Biochemist: This site on a DUF1934 domain-containing protein mixes greasy strand side chains with polar and charged groups. How does a minibinder cover the former without stranding the latter away from water?

The target sequence: MNKVIVSVVGTQKDVYGEENRIELLTVGRHYLKNGINYISYQDSESTGMEGTATLLKVGEDCVTLVRKGQVEHTQQFKLQESSSSLYRTPYGDMTLTILTNNLDISFGSASGTIDIGYELVVDGQWQSANHLYIKICADNNVCNAVN

The starting binder: NRRRRRRRQLFYRYLLNLFFFIVFFLFPIKVAFLLFALIRLAVENVDDDDDDNESIRRLIRKIKSKLDDDFRRVFRAFLRIIRRKIRRYRRRNR

Folding the sequences together gives this model.
């Protein structure tokens, strides 16, 4: 229900050993329900499209990502577990397998962080070692000061 | 010929997988089809050694027009990564 600043830093080390980094800073929404933190961003308000492009369900020991629309996908991240999903597109389907080797979830009253380290396997072939650092702040100054 | 086609298919999967995990968390779904189309087009032209493909440029402009500023920055970073990987692919498979 609350408006928040969402910061996402994604890094990846691929099969050639190259490190890639992408960062997003955007506005999203956060609410807590039954011990689960829900974070959404990519609000379709500016385009007239319904709904949230990305929803993160953050439990005590797992994160579930849900994406809906032209690309639909649900993926779970849970420490030391392999999670497989089917990713369907107009250009083909792929089986995504995620092995989460680092998961650190920390939420306070005004901010939260999610640190996810995982390996990606697509159709049985290892692709990359990936990392996501996600930070949620109600106050832009607090969010920037922490990092 | 057949070896070339196989190399392209592996490179296509490689780019899609990078798209999947760098881009999956960062881009609006409304542009997802355009991003897949861009990757397919880039791979189809990877062996032509031409960074100035009009169809690719037109698609890039179309994607940019559908993104807010914060997501345009993400898209520009994605393009830099893809271009670097294409150049390295070309060097290795000359």

Structural biologist: We can judge that mutation by mutation, comparing each step with the baseline, the best design so far. All structures and outcomes here are computed from predicted interfaces, not measured.

Biochemist: Take binder K to Q at position 30 and D to E at position 70. K30 has no steady partner, while D70 hydrogen-bonds to target T26.

Structural biologist: Predicted binding is greatly reduced. No reliable placement of the binder emerges, so contacts cannot explain why.

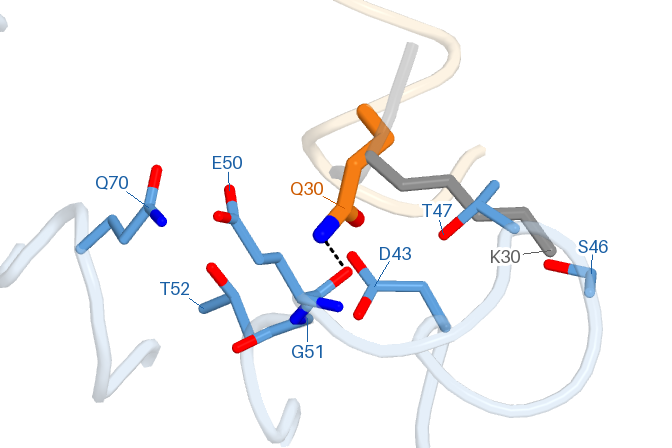
K to Q at position 30 near target T47, E50 and Q70, with the old side chain gray, the new one orange and target residues blue. The close-ups each come from a single predicted structure, whose polar contacts are dashed; some don't hold up in repeat predictions, and the text doesn't count them.

Biochemist: What about F to M at position 20, F to S at position 25 and F to H at position 71? Their rings contact target L96, F77 and L24, respectively, among others.

Structural biologist: Predicted affinity falls sharply. S25 keeps only a backbone hydrogen bond to target Y41, and M20 and H71 also shed contacts. Lost nonpolar burial is the likely cost.

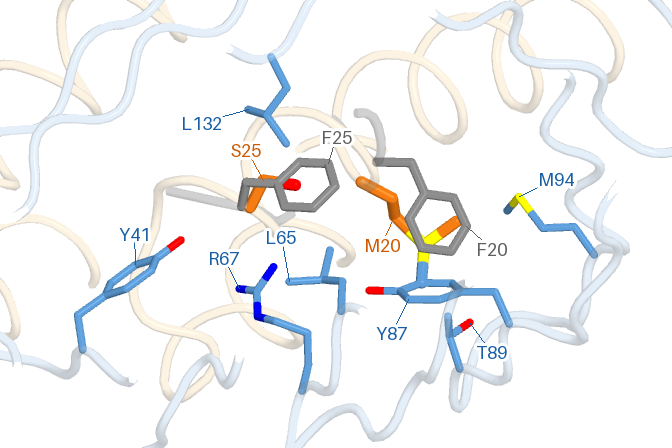
F to S at position 25 and F to M at position 20, with target Y41, L65, Y87 and M94.

Biochemist: And N to Y at position 17 with F to W at position 25? N17 meets target V122 and Q127; F25 sits among target L65, F77 and L132.

Structural biologist: This is expected to be a much weaker binder, although Y17 adds target M94 and W25 adds target L56. Either larger side chain may fit poorly, but the contacts don't settle it.

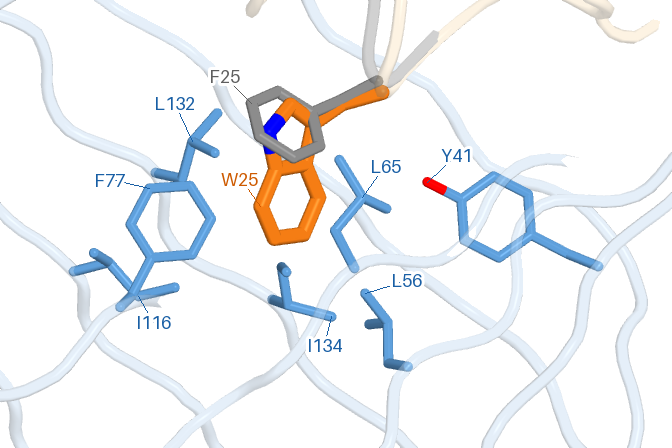
F to W at position 25 among target L56, L65, F77 and L132.

Biochemist: Consider F to P at position 24, late in helix 1, and I to A at position 29, opening helix 2. F24 touches target L65, R67, H73 and Y87; I29 touches target G69.

Structural biologist: Predicted binding is improved, and this becomes the baseline. P24 and A29 lie against target L65 and R67, and their backbones hydrogen-bond to target Q42 and D43, respectively. Smaller side chains may let this turn settle closer.

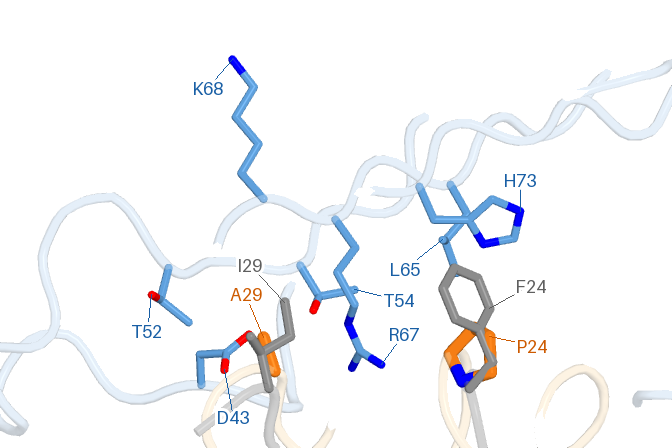
F to P at position 24 and I to A at position 29, beside target D43, L65 and R67.

Biochemist: Next come I to W at position 22, F to S at position 71 and R to N at position 88. The originals contact target I22, L24 and E18, respectively, the last through a salt bridge.

Structural biologist: The design is predicted to bind far more weakly. W22 spreads across target G10 to Q12, but S71 loses contact and N88 trades the salt bridge for a hydrogen bond. The helix 4 losses or tryptophan's bulk could be responsible.

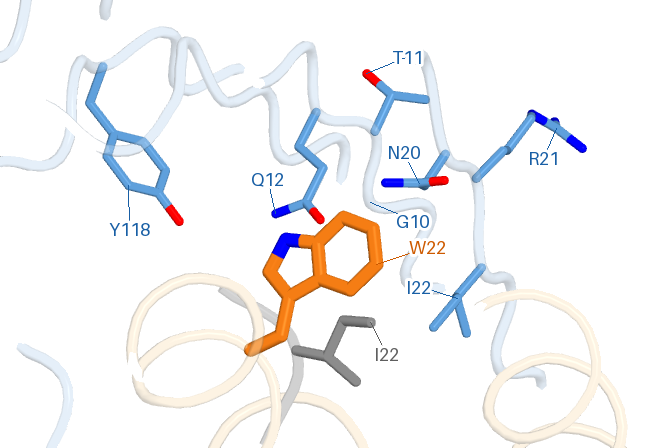
I to W at position 22 beside target G10, Q12, N20 and I22.

Biochemist: How about Y to W at position 14 and F to M at position 71? Y14 hydrogen-bonds to target D14 and E18; F71 rests on target L24.

Structural biologist: The pair is predicted to be strongly deleterious. W14 keeps only the first of those bonds, while M71 still reaches target L24. Each step replacing F71 has fared badly, hinting that its ring matters, though none isolates it.

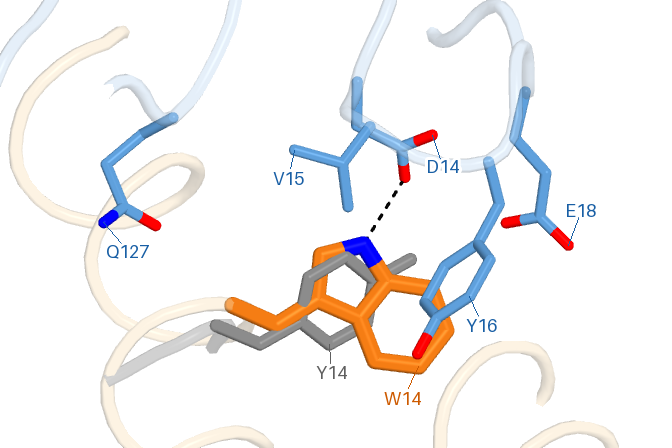
Y to W at position 14 with target D14, Y16 and E18.

Biochemist: Then F to N at position 21 and F to T at position 25? F21 covers target G10 to Q12; F25 now nestles among target L56, L65, F77, L132 and I134.

Structural biologist: Predicted affinity falls. N21 hydrogen-bonds to target Y118, and T25 keeps its backbone bonds but, of that cluster, touches only L132. Small polar groups probably leave this surface underfilled.

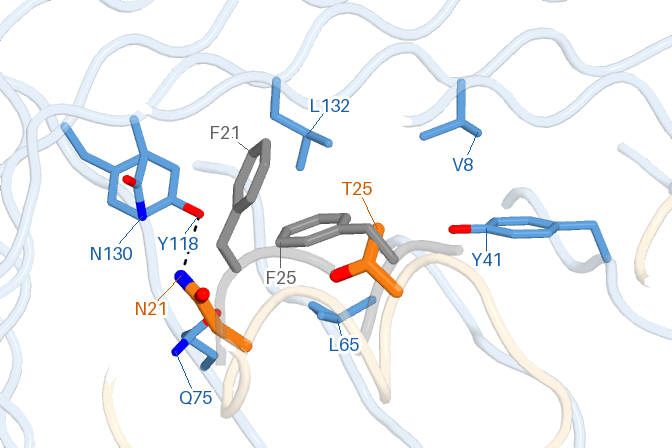
F to N at position 21 and F to T at position 25, near target Y41, Y118 and L132.

Biochemist: What of V to A at position 23 and A to E at position 37? V23's backbone bonds to target R67, and A37 grazes target Y91.

Structural biologist: These are predicted to be beneficial, and both carry forward. A23 keeps the bond and E37 has no steady partner here, so local contacts don't explain the gain. Elsewhere, binder Y12 reaches target T89 and Y91.

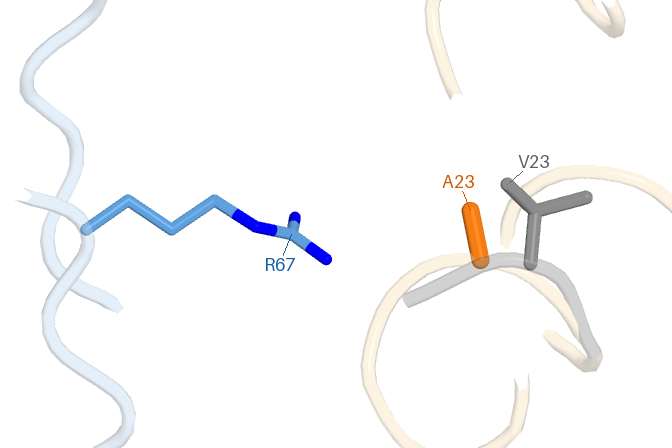
V to A at position 23 beside target R67.

Biochemist: Now L to F at position 26, K to S at position 30 and A to D at position 32. L26 touches target V8 and I22, K30 skims target S44 and E45, and A32 lacks a steady partner.

Structural biologist: Predicted affinity rises, giving a new baseline. F26 additionally covers target V9, G10, E23, L24 and L132. S30 meets target T47 and T52, and D32 forms a salt bridge with target R67. Fuller burial and charge pairing may both contribute.

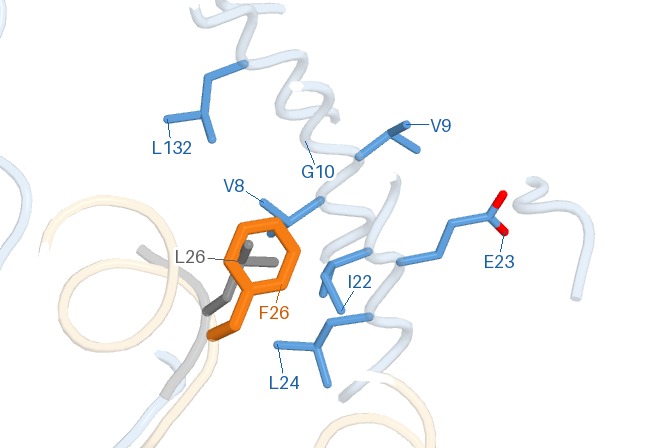
L to F at position 26 against target V8, I22, L24 and L132.

Biochemist: And R to M at position 13 with I to A at position 22? R13 pairs with target D123; binder I22 touches target I22.

Structural biologist: Predicted binding is essentially unchanged, so the baseline stays. M13 leans on target M94 and V122, perhaps offsetting the lost salt bridge and A22's faint contact.

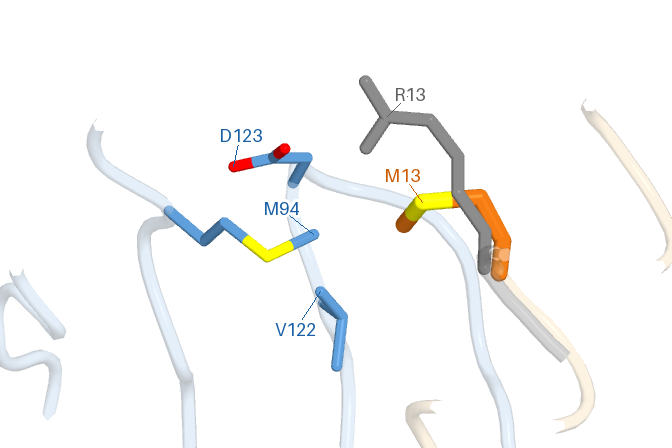
R to M at position 13 near target M94, V122 and D123.

Biochemist: Take R to K at position 8, Y to S at position 14 and K to R at position 66. R8 has no steady contact, Y14 lines target D14 to Y16, and K66 pairs with target E50.

Structural biologist: The set is predicted to be neutral and isn't kept. S14 just brushes target D14, and neither K8 nor R66 engages steadily. The lost contacts seem dispensable.

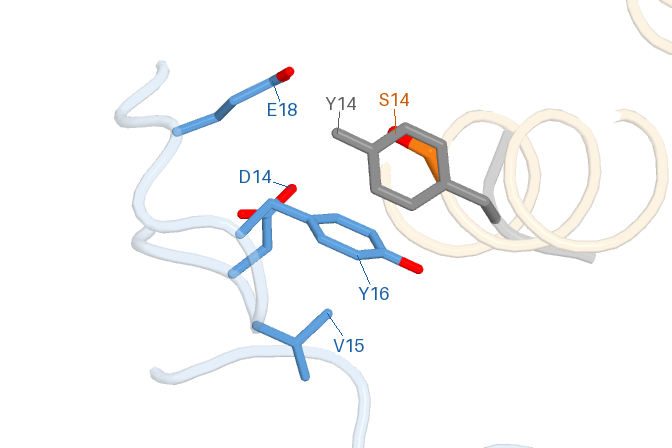
Y to S at position 14 alongside target D14, V15 and Y16.

Biochemist: What happens with F to L at position 36 and D to E at position 70? F36 contacts target T89 and Y91; D70 bonds to target T26.

Structural biologist: Predicted affinity holds about level, and the baseline stands. L36 largely withdraws, while E70 keeps the bond and adds target L24. That casts suspicion on Q30 in the first step, although the background differs.

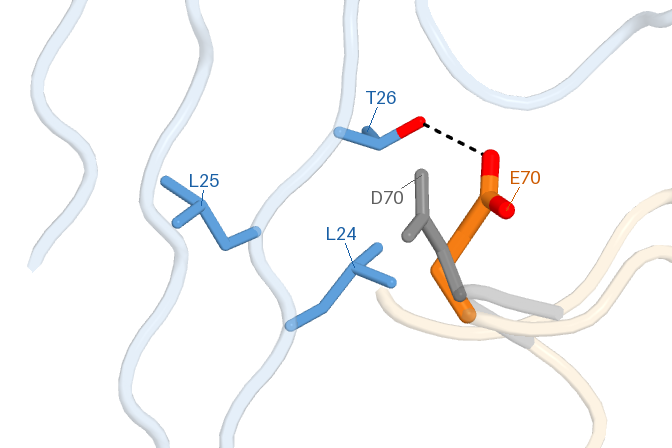
D to E at position 70 by target L24, L25 and T26.

Biochemist: And L to D at position 16 with R to H at position 84? L16 touches target M94; R84 hydrogen-bonds to target N20.

Structural biologist: Predicted binding is sharply reduced. The binder shifts, D16 loses contact and H84 bonds to target E18 instead. A carboxylate beside methionine is plausibly costly, but either mutation could drive the shift.

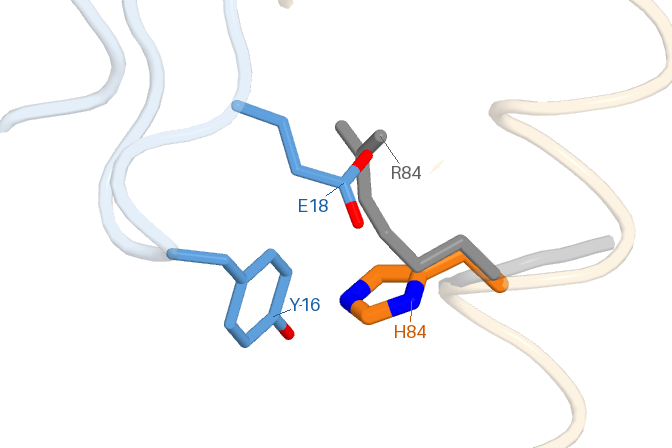
R to H at position 84 near target Y16 and E18, with the old binder overlaid on the new pose.

Biochemist: Consider N to D at position 17, F to D at position 33 and F to L at position 36. N17 bonds to target Q127, F33 covers target Q70, V71 and P90, and F36 meets target T89 and Y91.

Structural biologist: This is expected to be a comparable binder, so it isn't adopted. D17 hydrogen-bonds to target Q12 and S128, while D33 and L36 disengage. Those helix 2 rings appear secondary.

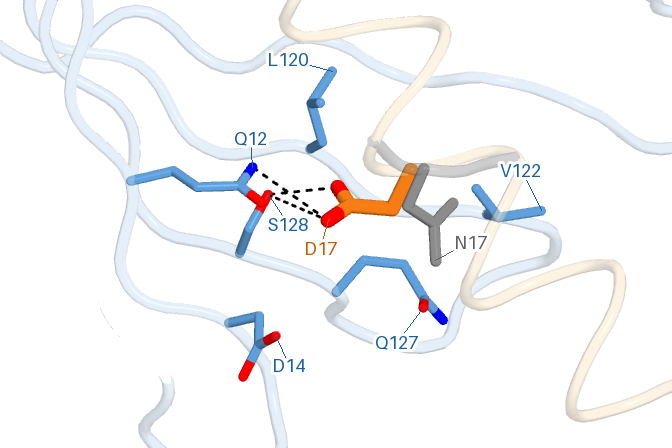
N to D at position 17 with target Q12, Q127 and S128.

Biochemist: How about F to Y at position 21, P to A at position 24 and K to R at position 66? F21 covers target G10 to Q12, P24 touches target L65 and Q75, and K66 pairs with target E50.

Structural biologist: It is predicted to bind more weakly. Y21 adds hydrogen bonds to the backbone of target G10 and T11, A24 retains only backbone bonds, and R66 loses the pairing. Burying a hydroxyl or losing proline's fit could explain it.

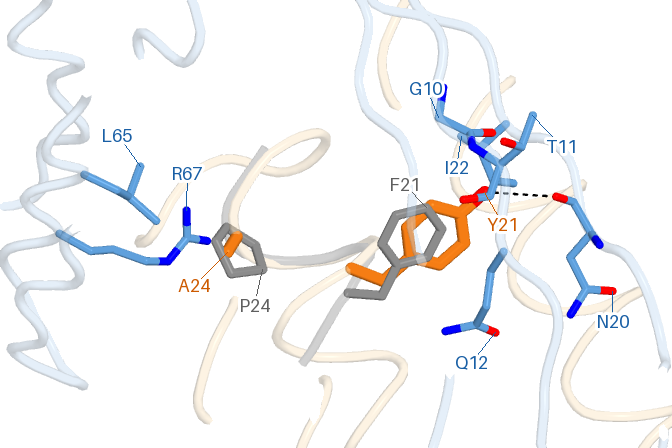
F to Y at position 21 and P to A at position 24, with target G10, T11, L65 and R67.

Biochemist: Then F to L at position 20 and I to E at position 56? F20 lies against target Y87, M94, L96 and V122; I56 has no steady partner.

Structural biologist: Predicted affinity barely moves, and neither is retained. L20 exchanges target V122 for L120, and E56 stays unengaged. Leucine apparently supplies enough nonpolar surface.

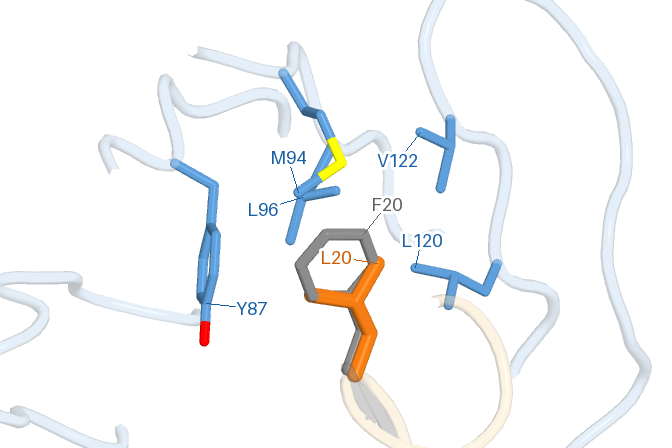
F to L at position 20 among target Y87, M94, L96 and L120.

Biochemist: What about N to D at position 17 with K to R at position 66, where the old partners are target Q127 and E50?

Structural biologist: Together they are predicted to be neutral, leaving the baseline in place. D17 again bonds to target Q12 and S128, and R66 forms no salt bridge. The effects may be small or may cancel.

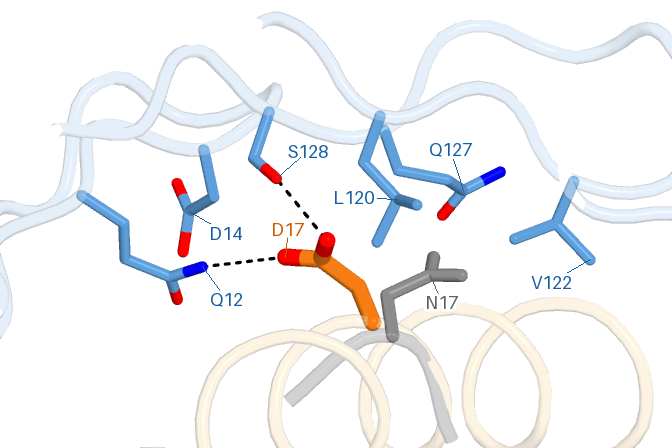
N to D at position 17 near target Q12, Q127 and S128.

Biochemist: Which design comes out best?

Structural biologist: The one carrying A23, P24, F26, A29, S30, D32 and E37, which is predicted to bind far more tightly than the start.

Its sequence: NRRRRRRRQLFYRYLLNLFFFIAPFFFPASVDFLLFELIRLAVENVDDDDDDNESIRRLIRKIKSKLDDDFRRVFRAFLRIIRRKIRRYRRRNR

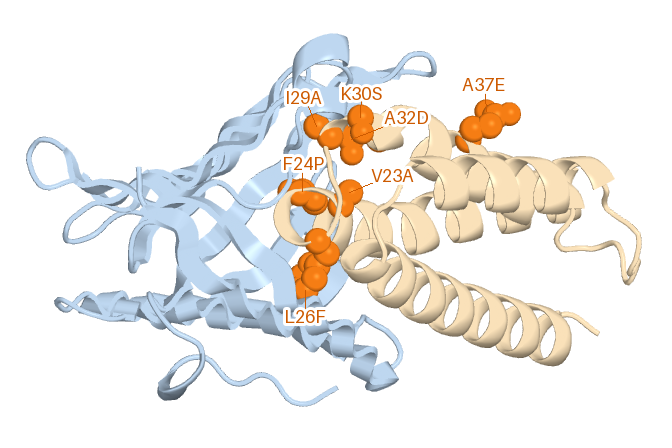
The final complex, with the target pale blue, the binder pale orange and side chains that differ from the start as orange spheres.

Biochemist: So what does this target want?

Structural biologist: The predictions favor a nonpolar helix 1 against the target's strands: F21 over target G10 to Q12, F25 in the cluster around target L65 and F77, F26 across target V8 and I22, and phenylalanine or leucine at binder position 20. They also favor compact residues around the turn, namely A23, P24, A29 and S30, with nearby backbone groups bonding to target Q42 and R67, and D32 pairing with that arginine. Binder L16, F71 and R84 look worth keeping, whereas positions 13, 33, 36 and 66 seem tolerant.

Because the mutations come in groups, individual credit remains an inference. Still, the predictions disfavor small polar residues at binder positions 21, 25 and 71, an acid at 16, and tryptophan at 14, 22 or 25, even where it touches more of the target.